# Antibody recognition of a *Lottia gigantea* SGNH hydrolase-type protein

The target is an SGNH hydrolase-type esterase domain-containing protein from *Lottia gigantea*.

Target sequence: MTTPRPNPETPKPQRTNTRRRLSLTTSPSSPACKPRRHNNEKDKSKWSIPTLTKPTVIIGSSNISNIPFLHPDTQAESYPGARIQHINTLLSKITPTTIPKKVLFHVGLNNQQESGESIHRRMLELLKLAKSKFPSATLYATQIPYSKELQ

Starting antibody Fv, numbered sequentially along each chain: VH: QVHLVQSGSELKKPGASVKVSCKASGYSITDLTIKWVRQAPGQGLEWMGWIDKKLDVIAYAQGFTGRFVFSLDTSVDTAFLEISSLKTEDTGIYYCATSSPSSDLSPYESFFRLDVWGRGTLVTVSS VL: QSVLTQPPSASGTPGQSVNISCSGSSSLIRRNSVYWYQQLPGTAPKLLIYRNNKRPSGVPDRFSGSKSDTSASLAISGLRSEDEADYYCATTGNSFEPQLFGGGTKLTVL

Every structure and binding outcome described here comes from computation rather than experiment.

## Variant 1

Following heavy-chain V57I + F112Y, the predicted complex is about equally stable, and the starting design remains the running best. In CDR-H2, isoleucine covers target L127 and L139 as valine does. In CDR-H3, tyrosine only grazes target H120, against which phenylalanine rests. The pose shifts, and light-chain F96 leaves target A141.

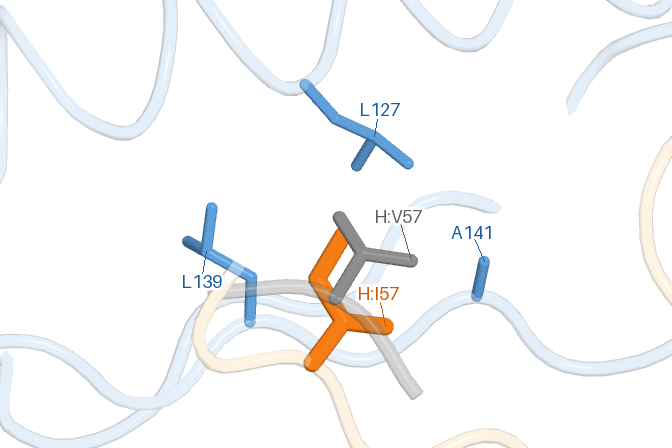
Heavy-chain V57I beside target L127, L139 and A141, with the old side chain gray, the new one orange and target residues blue. Here and below, any dashes link polar atoms that lie close in one sampled model; the text follows the consensus of the predictions, so the two can differ.

## Variant 2

Relative to the running best, heavy-chain I58H + F111K is predicted to bind worse and is set aside. Heavy-chain I58 pairs its backbone with target L139 and lies against Y140, while heavy-chain F111 meets target H120. Both replacements are more polar and may suit these surfaces poorly, but no reliable pose emerges.

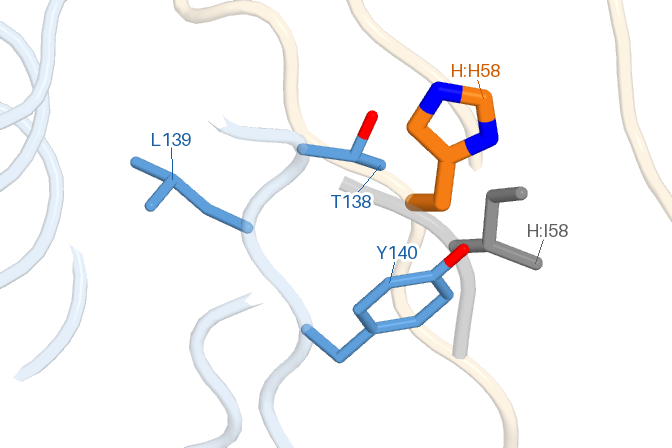
Heavy-chain I58H with target T138, L139 and Y140.

## Variant 3

Against the running best, light-chain N94T + F96Y is predicted to make a better binder, and both CDR-L3 substitutions are carried forward. As the pose shifts, T94 retains little of asparagine's contact with target I119. Y96 keeps target M123 and A141 but gives up L127. Tyrosine adds a hydrogen-bonding group to the ring, though these contacts do not explain the gain.

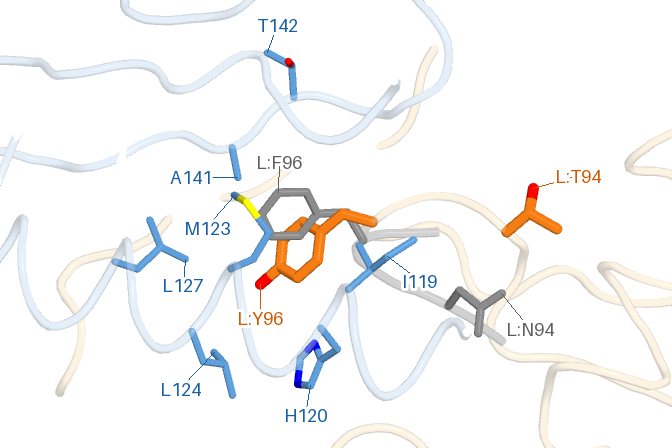
Light-chain N94T + F96Y near target I119, M123, L127 and A141.

## Variant 4

With heavy-chain L55E + I58Y present, the modelled hold on the target loosens, and the pair is dropped. Leucine lies along target K128, whereas glutamate merely brushes K131. Y58 still covers target T138 and Y140, but its backbone hydrogen bond moves from L139 to A141, and heavy-chain V57 loses target L139. CDR-H2 appears to slip along the target's strand.

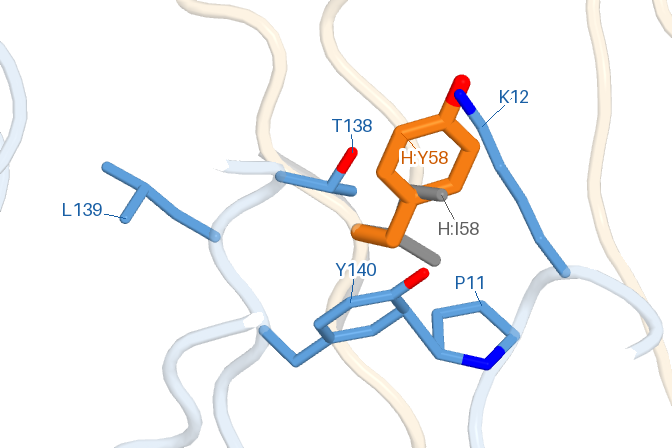
Heavy-chain I58Y near target T138, L139 and Y140, with the old binder laid onto the new pose.

## Variant 5

When heavy-chain A59L + F112S is introduced, predicted binding holds roughly steady, and the running best stands. Leucine reaches target A141 more fully than alanine, while serine abandons target H120. Heavy-chain K54 and L55 gain contacts, but the salt bridge from heavy-chain D56 to target K131 disappears. Gains and losses may cancel.

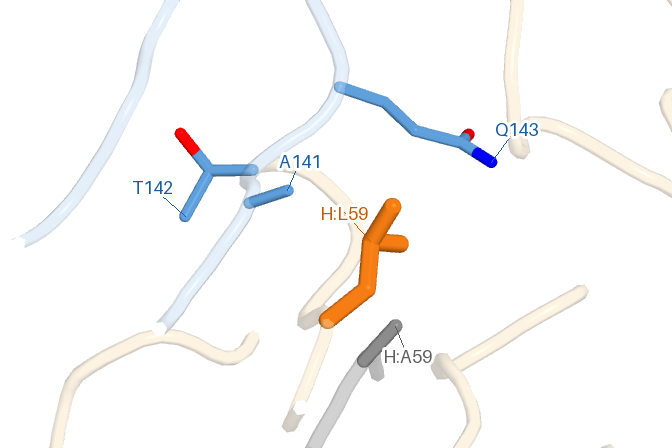
Heavy-chain A59L beside target A141, T142 and Q143.

## Variant 6

The binder is modified through heavy-chain K54E + light-chain N32D, and its computed affinity falls, so the pair is not kept. Lysine and glutamate alike scarcely reach target K131. In CDR-L1, D32 preserves asparagine's hydrogen bond to the target G116 backbone and adds contact with S115. The pose shifts, but the local contacts offer no explanation for the decline.

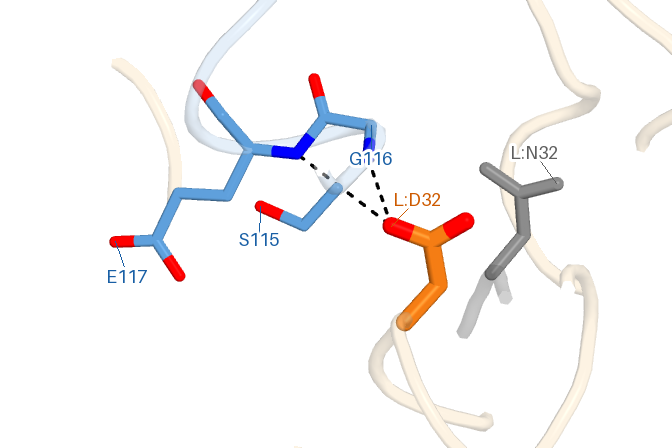
Light-chain N32D with target S115, G116 and E117.

## Variant 7

Following light-chain S95F + Y96F, the predicted complex is less stable, and the running best is retained. Serine skims target Q143 and I144, whereas F95 lies on the helix at H120, M123, L124 and L127. F96 adds target T142 and Q143 to M123 and A141. However, heavy-chain V57 and I58 lose target L139 and T138, respectively, suggesting that the new packing comes at CDR-H2's expense.

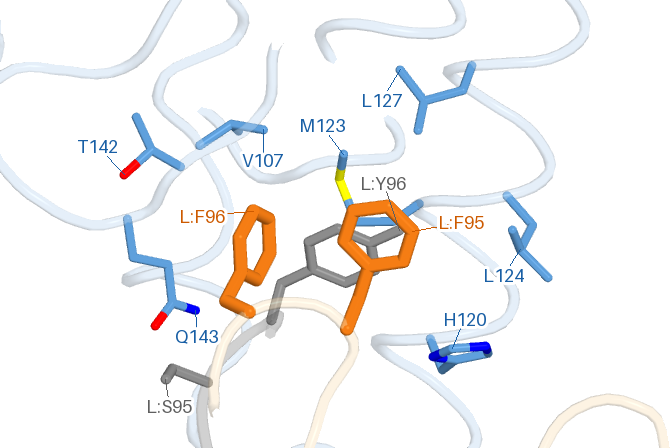
Light-chain S95F + Y96F near target H120, M123, L124, L127 and Q143.

## Variant 8

Relative to the running best, heavy-chain L55T + light-chain Y96L is expected to bind far worse and is discarded. The shorter threonine loses target K128. L96 keeps target M123 and A141 and gains a backbone hydrogen bond with I144, while new contacts gather around target Q143 in a shifted pose. These apparently cannot replace the original leucine, the aromatic ring or both.

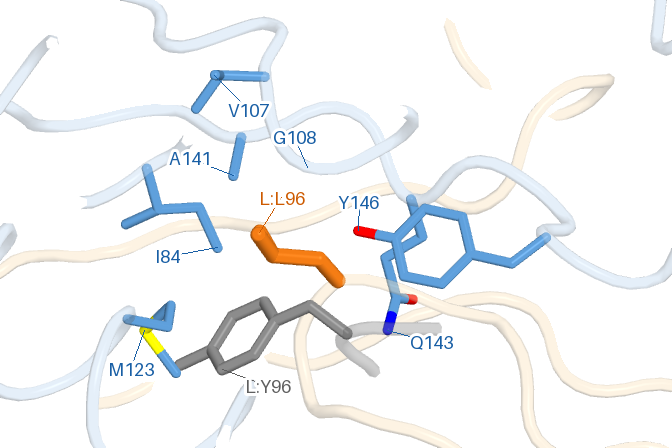
Light-chain Y96L near target V107, M123, A141 and Q143.

## Variant 9

Against the running best, heavy-chain S106N + light-chain G93A is predicted to give a poorer binder and goes no further. N106 loses serine's faint contact with target E117, while A93, like glycine, hardly meets target G116. Neighbouring contacts are both gained and lost, with heavy-chain Y108 trading target G116 for R121. No clear cause stands out.

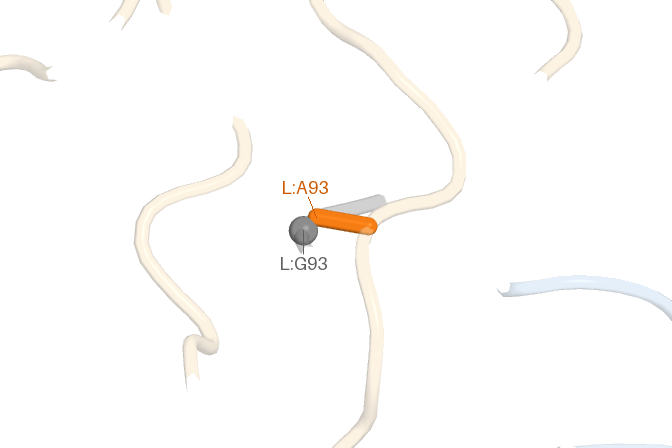
Light-chain G93A, with no target residue close enough to be drawn.

## Variant 10

Provided heavy-chain P107D + E109Q is present, the predicted hold tightens greatly, and this becomes the running best. Neither original CDR-H3 residue contacts the target steadily. D107 now rests on target L124 and forms a salt bridge with K128. Q109 just reaches target E117, where removing a negative charge may ease repulsion. Heavy-chain F112 also gains target E117. Better charge matching with the helix is a plausible explanation, though neither substitution is tested alone.

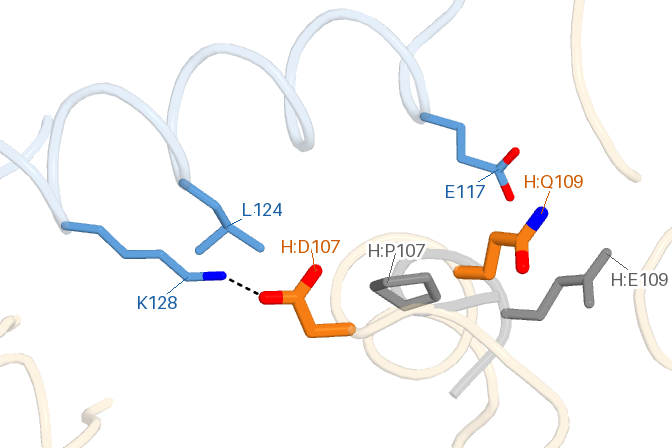
Heavy-chain P107D + E109Q with target E117, L124 and K128.

## Variant 11

When light-chain L28M + Y35F is introduced, predicted binding declines sharply, and neither substitution is kept. M28 loses leucine's contact with target Y146, and F35 loses tyrosine's marginal contact with target E117. The pose moves, breaking the salt bridges from heavy-chain D107 to target K128 and from light-chain R51 to target E117. These peripheral residues may help orient the whole binder.

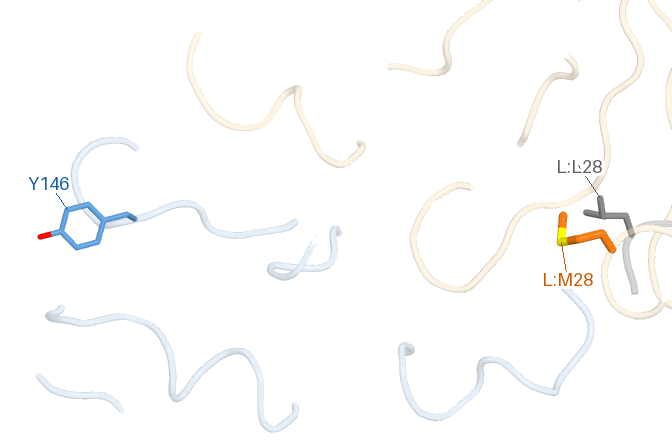
Light-chain L28M beside target Y146.

## Variant 12

With heavy-chain D107P + light-chain P98V, computed affinity falls, leaving the running best in place. Proline still meets target L124 but cannot form a salt bridge with K128, and V98 loses a slight contact with target Q143. In the shifted pose, heavy-chain F112 leaves target E117 and H120. This supports a role for aspartate without isolating it.

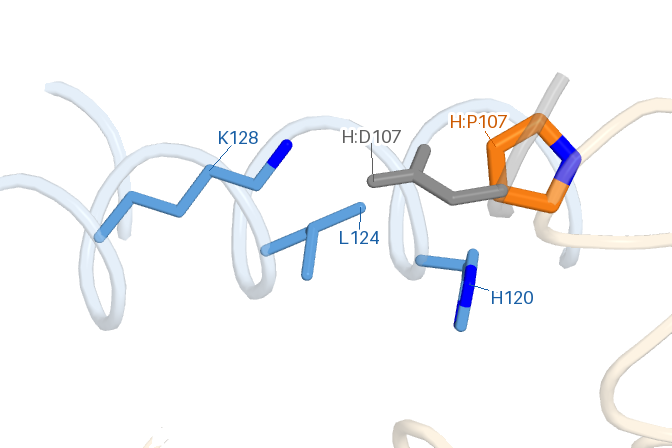
Heavy-chain D107P near target H120, L124 and K128.

## Variant 13

Following heavy-chain D56I + light-chain Y35L, the predicted complex is far less stable, and the pair is dropped. Heavy-chain D56 forms a salt bridge with target K131 and a backbone hydrogen bond with L139, while light-chain Y35 grazes target E117. Isoleucine cannot supply the charge, but without a dependable pose the cause remains uncertain.

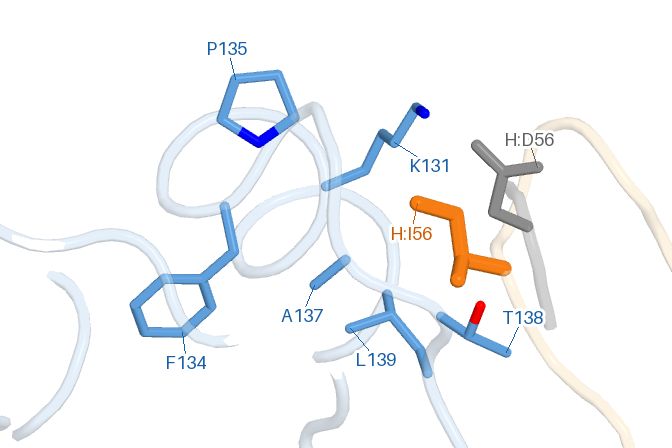
Heavy-chain D56I near target K131 and L139, with the variant laid onto the earlier design's pose.

## Variant 14

Relative to the running best, heavy-chain I58M + light-chain N32H is predicted to bind far worse and is set aside. Methionine lacks isoleucine's β-branching, which favors strand geometry and may suit the pairing beside target T138, L139 and Y140. Histidine is bulkier than the asparagine bonded to target G116. Either could interfere, and the model settles on no trustworthy pose.

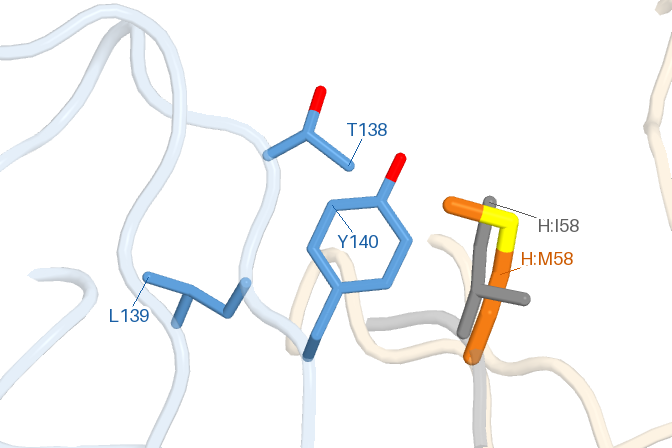
Heavy-chain I58M near target T138, L139 and Y140, with the variant laid onto the earlier design's pose.

## Variant 15

Against the running best, heavy-chain L55S + F111Y is predicted to make a far poorer binder and is not retained. Serine removes the nonpolar bulk lying along target K128, and tyrosine adds a hydroxyl to the ring facing target H120. The pose is unresolved, but as with glutamate and threonine, a polar residue at heavy-chain position 55 accompanies a decline.

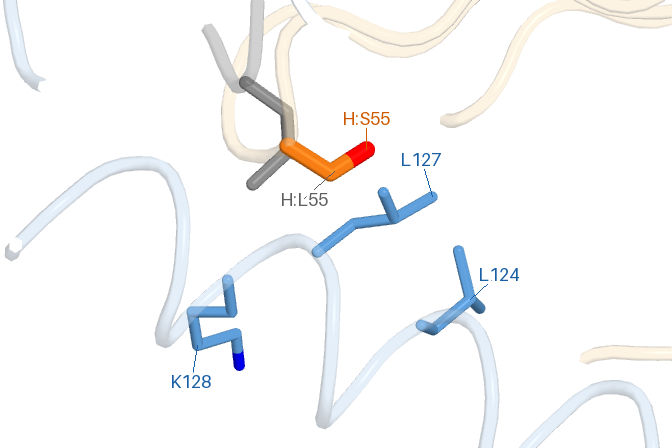
Heavy-chain L55S with target L124, L127 and K128.

## Variant 16

With heavy-chain F111Y + light-chain T92I present, the modelled hold loosens greatly, and the running best stands. Light-chain T92 sits against target G116, where isoleucine may be too large. Again no reliable pose emerges. The recurrence with a different partner casts suspicion on F111Y, whose hydroxyl may not fit near target H120.

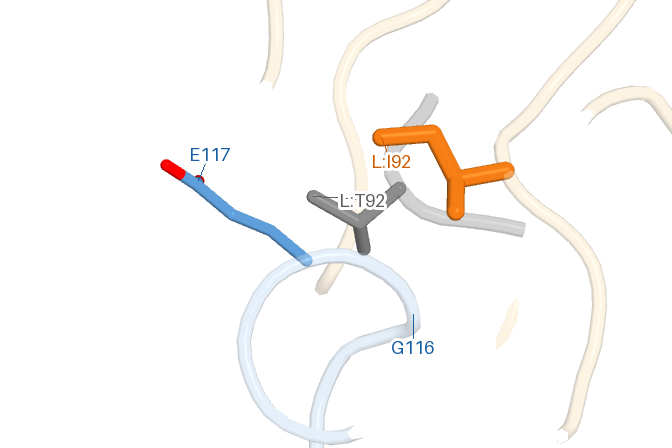
Light-chain T92I beside target G116 and E117.

## Variant 17

When light-chain N32D + Q99L is introduced, predicted binding improves, and both are carried forward. D32 keeps the hydrogen bond to the target G116 backbone and adds contact with S115. Neither Q99 nor L99 contacts the target steadily. Aspartate often suits the exposed backbone amides at the start of a helix, yet N32D makes the same contacts in variant 6, which declines. The partner substitution or the altered CDR-H3 therefore probably matters.

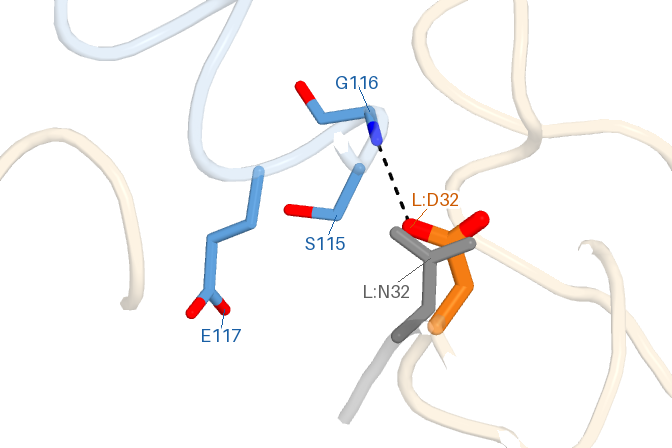
Light-chain N32D with target S115, G116 and E117.

## What the target wants from a binder

Variant 17 is the best design overall, with a confidently modelled interface and far better predicted binding than the start. It carries heavy-chain P107D + E109Q and light-chain N32D + N94T + F96Y + Q99L.

Final sequences: VH: QVHLVQSGSELKKPGASVKVSCKASGYSITDLTIKWVRQAPGQGLEWMGWIDKKLDVIAYAQGFTGRFVFSLDTSVDTAFLEISSLKTEDTGIYYCATSSPSSDLSDYQSFFRLDVWGRGTLVTVSS VL: QSVLTQPPSASGTPGQSVNISCSGSSSLIRRDSVYWYQQLPGTAPKLLIYRNNKRPSGVPDRFSGSKSDTSASLAISGLRSEDEADYYCATTGTSYEPLLFGGGTKLTVL

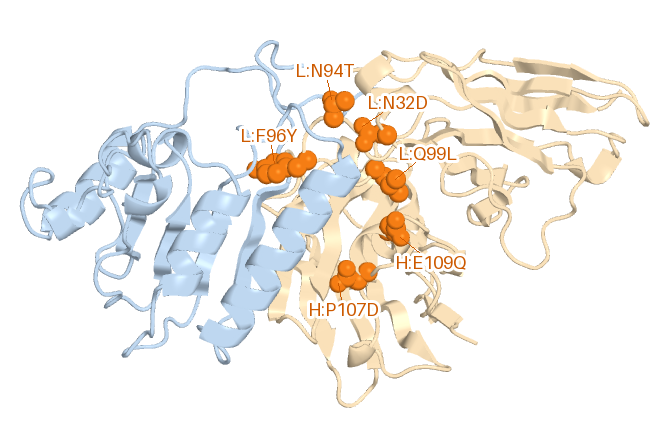
The final complex, with the target pale blue, the binder pale orange and side chains that differ from the start shown as orange spheres.

The predictions favor a binder that grips the target's helix and neighbouring strand together, although paired substitutions leave each individual preference an inference. Along the strand, they favor heavy-chain V57 against target L139 and the β-branched heavy-chain I58 against Y140, with backbone hydrogen bonds to target L139, A141 and Q143.

Along the helix, they favor complementary charges: heavy-chain D56 and D107 opposite target K131 and K128, light-chain R51 opposite target E117, and a neutral heavy-chain Q109 nearby. Nonpolar heavy-chain L55 lies along target K128, and aromatic heavy-chain W50, Y108 and F111 surround target H120. Small polar light-chain D32 and T92 fit at target G116. Light-chain Y96 covers target M123 and, in the final model, hydrogen-bonds to the target V107 backbone.

Heavy-chain positions 57, 59 and 112 appear more tolerant. The predictions argue against polar residues at heavy-chain 55, the tested replacements of heavy-chain D56, I58 and F111 or light-chain Y35 and Y96, and extra packing that disturbs CDR-H2 on the target's strand.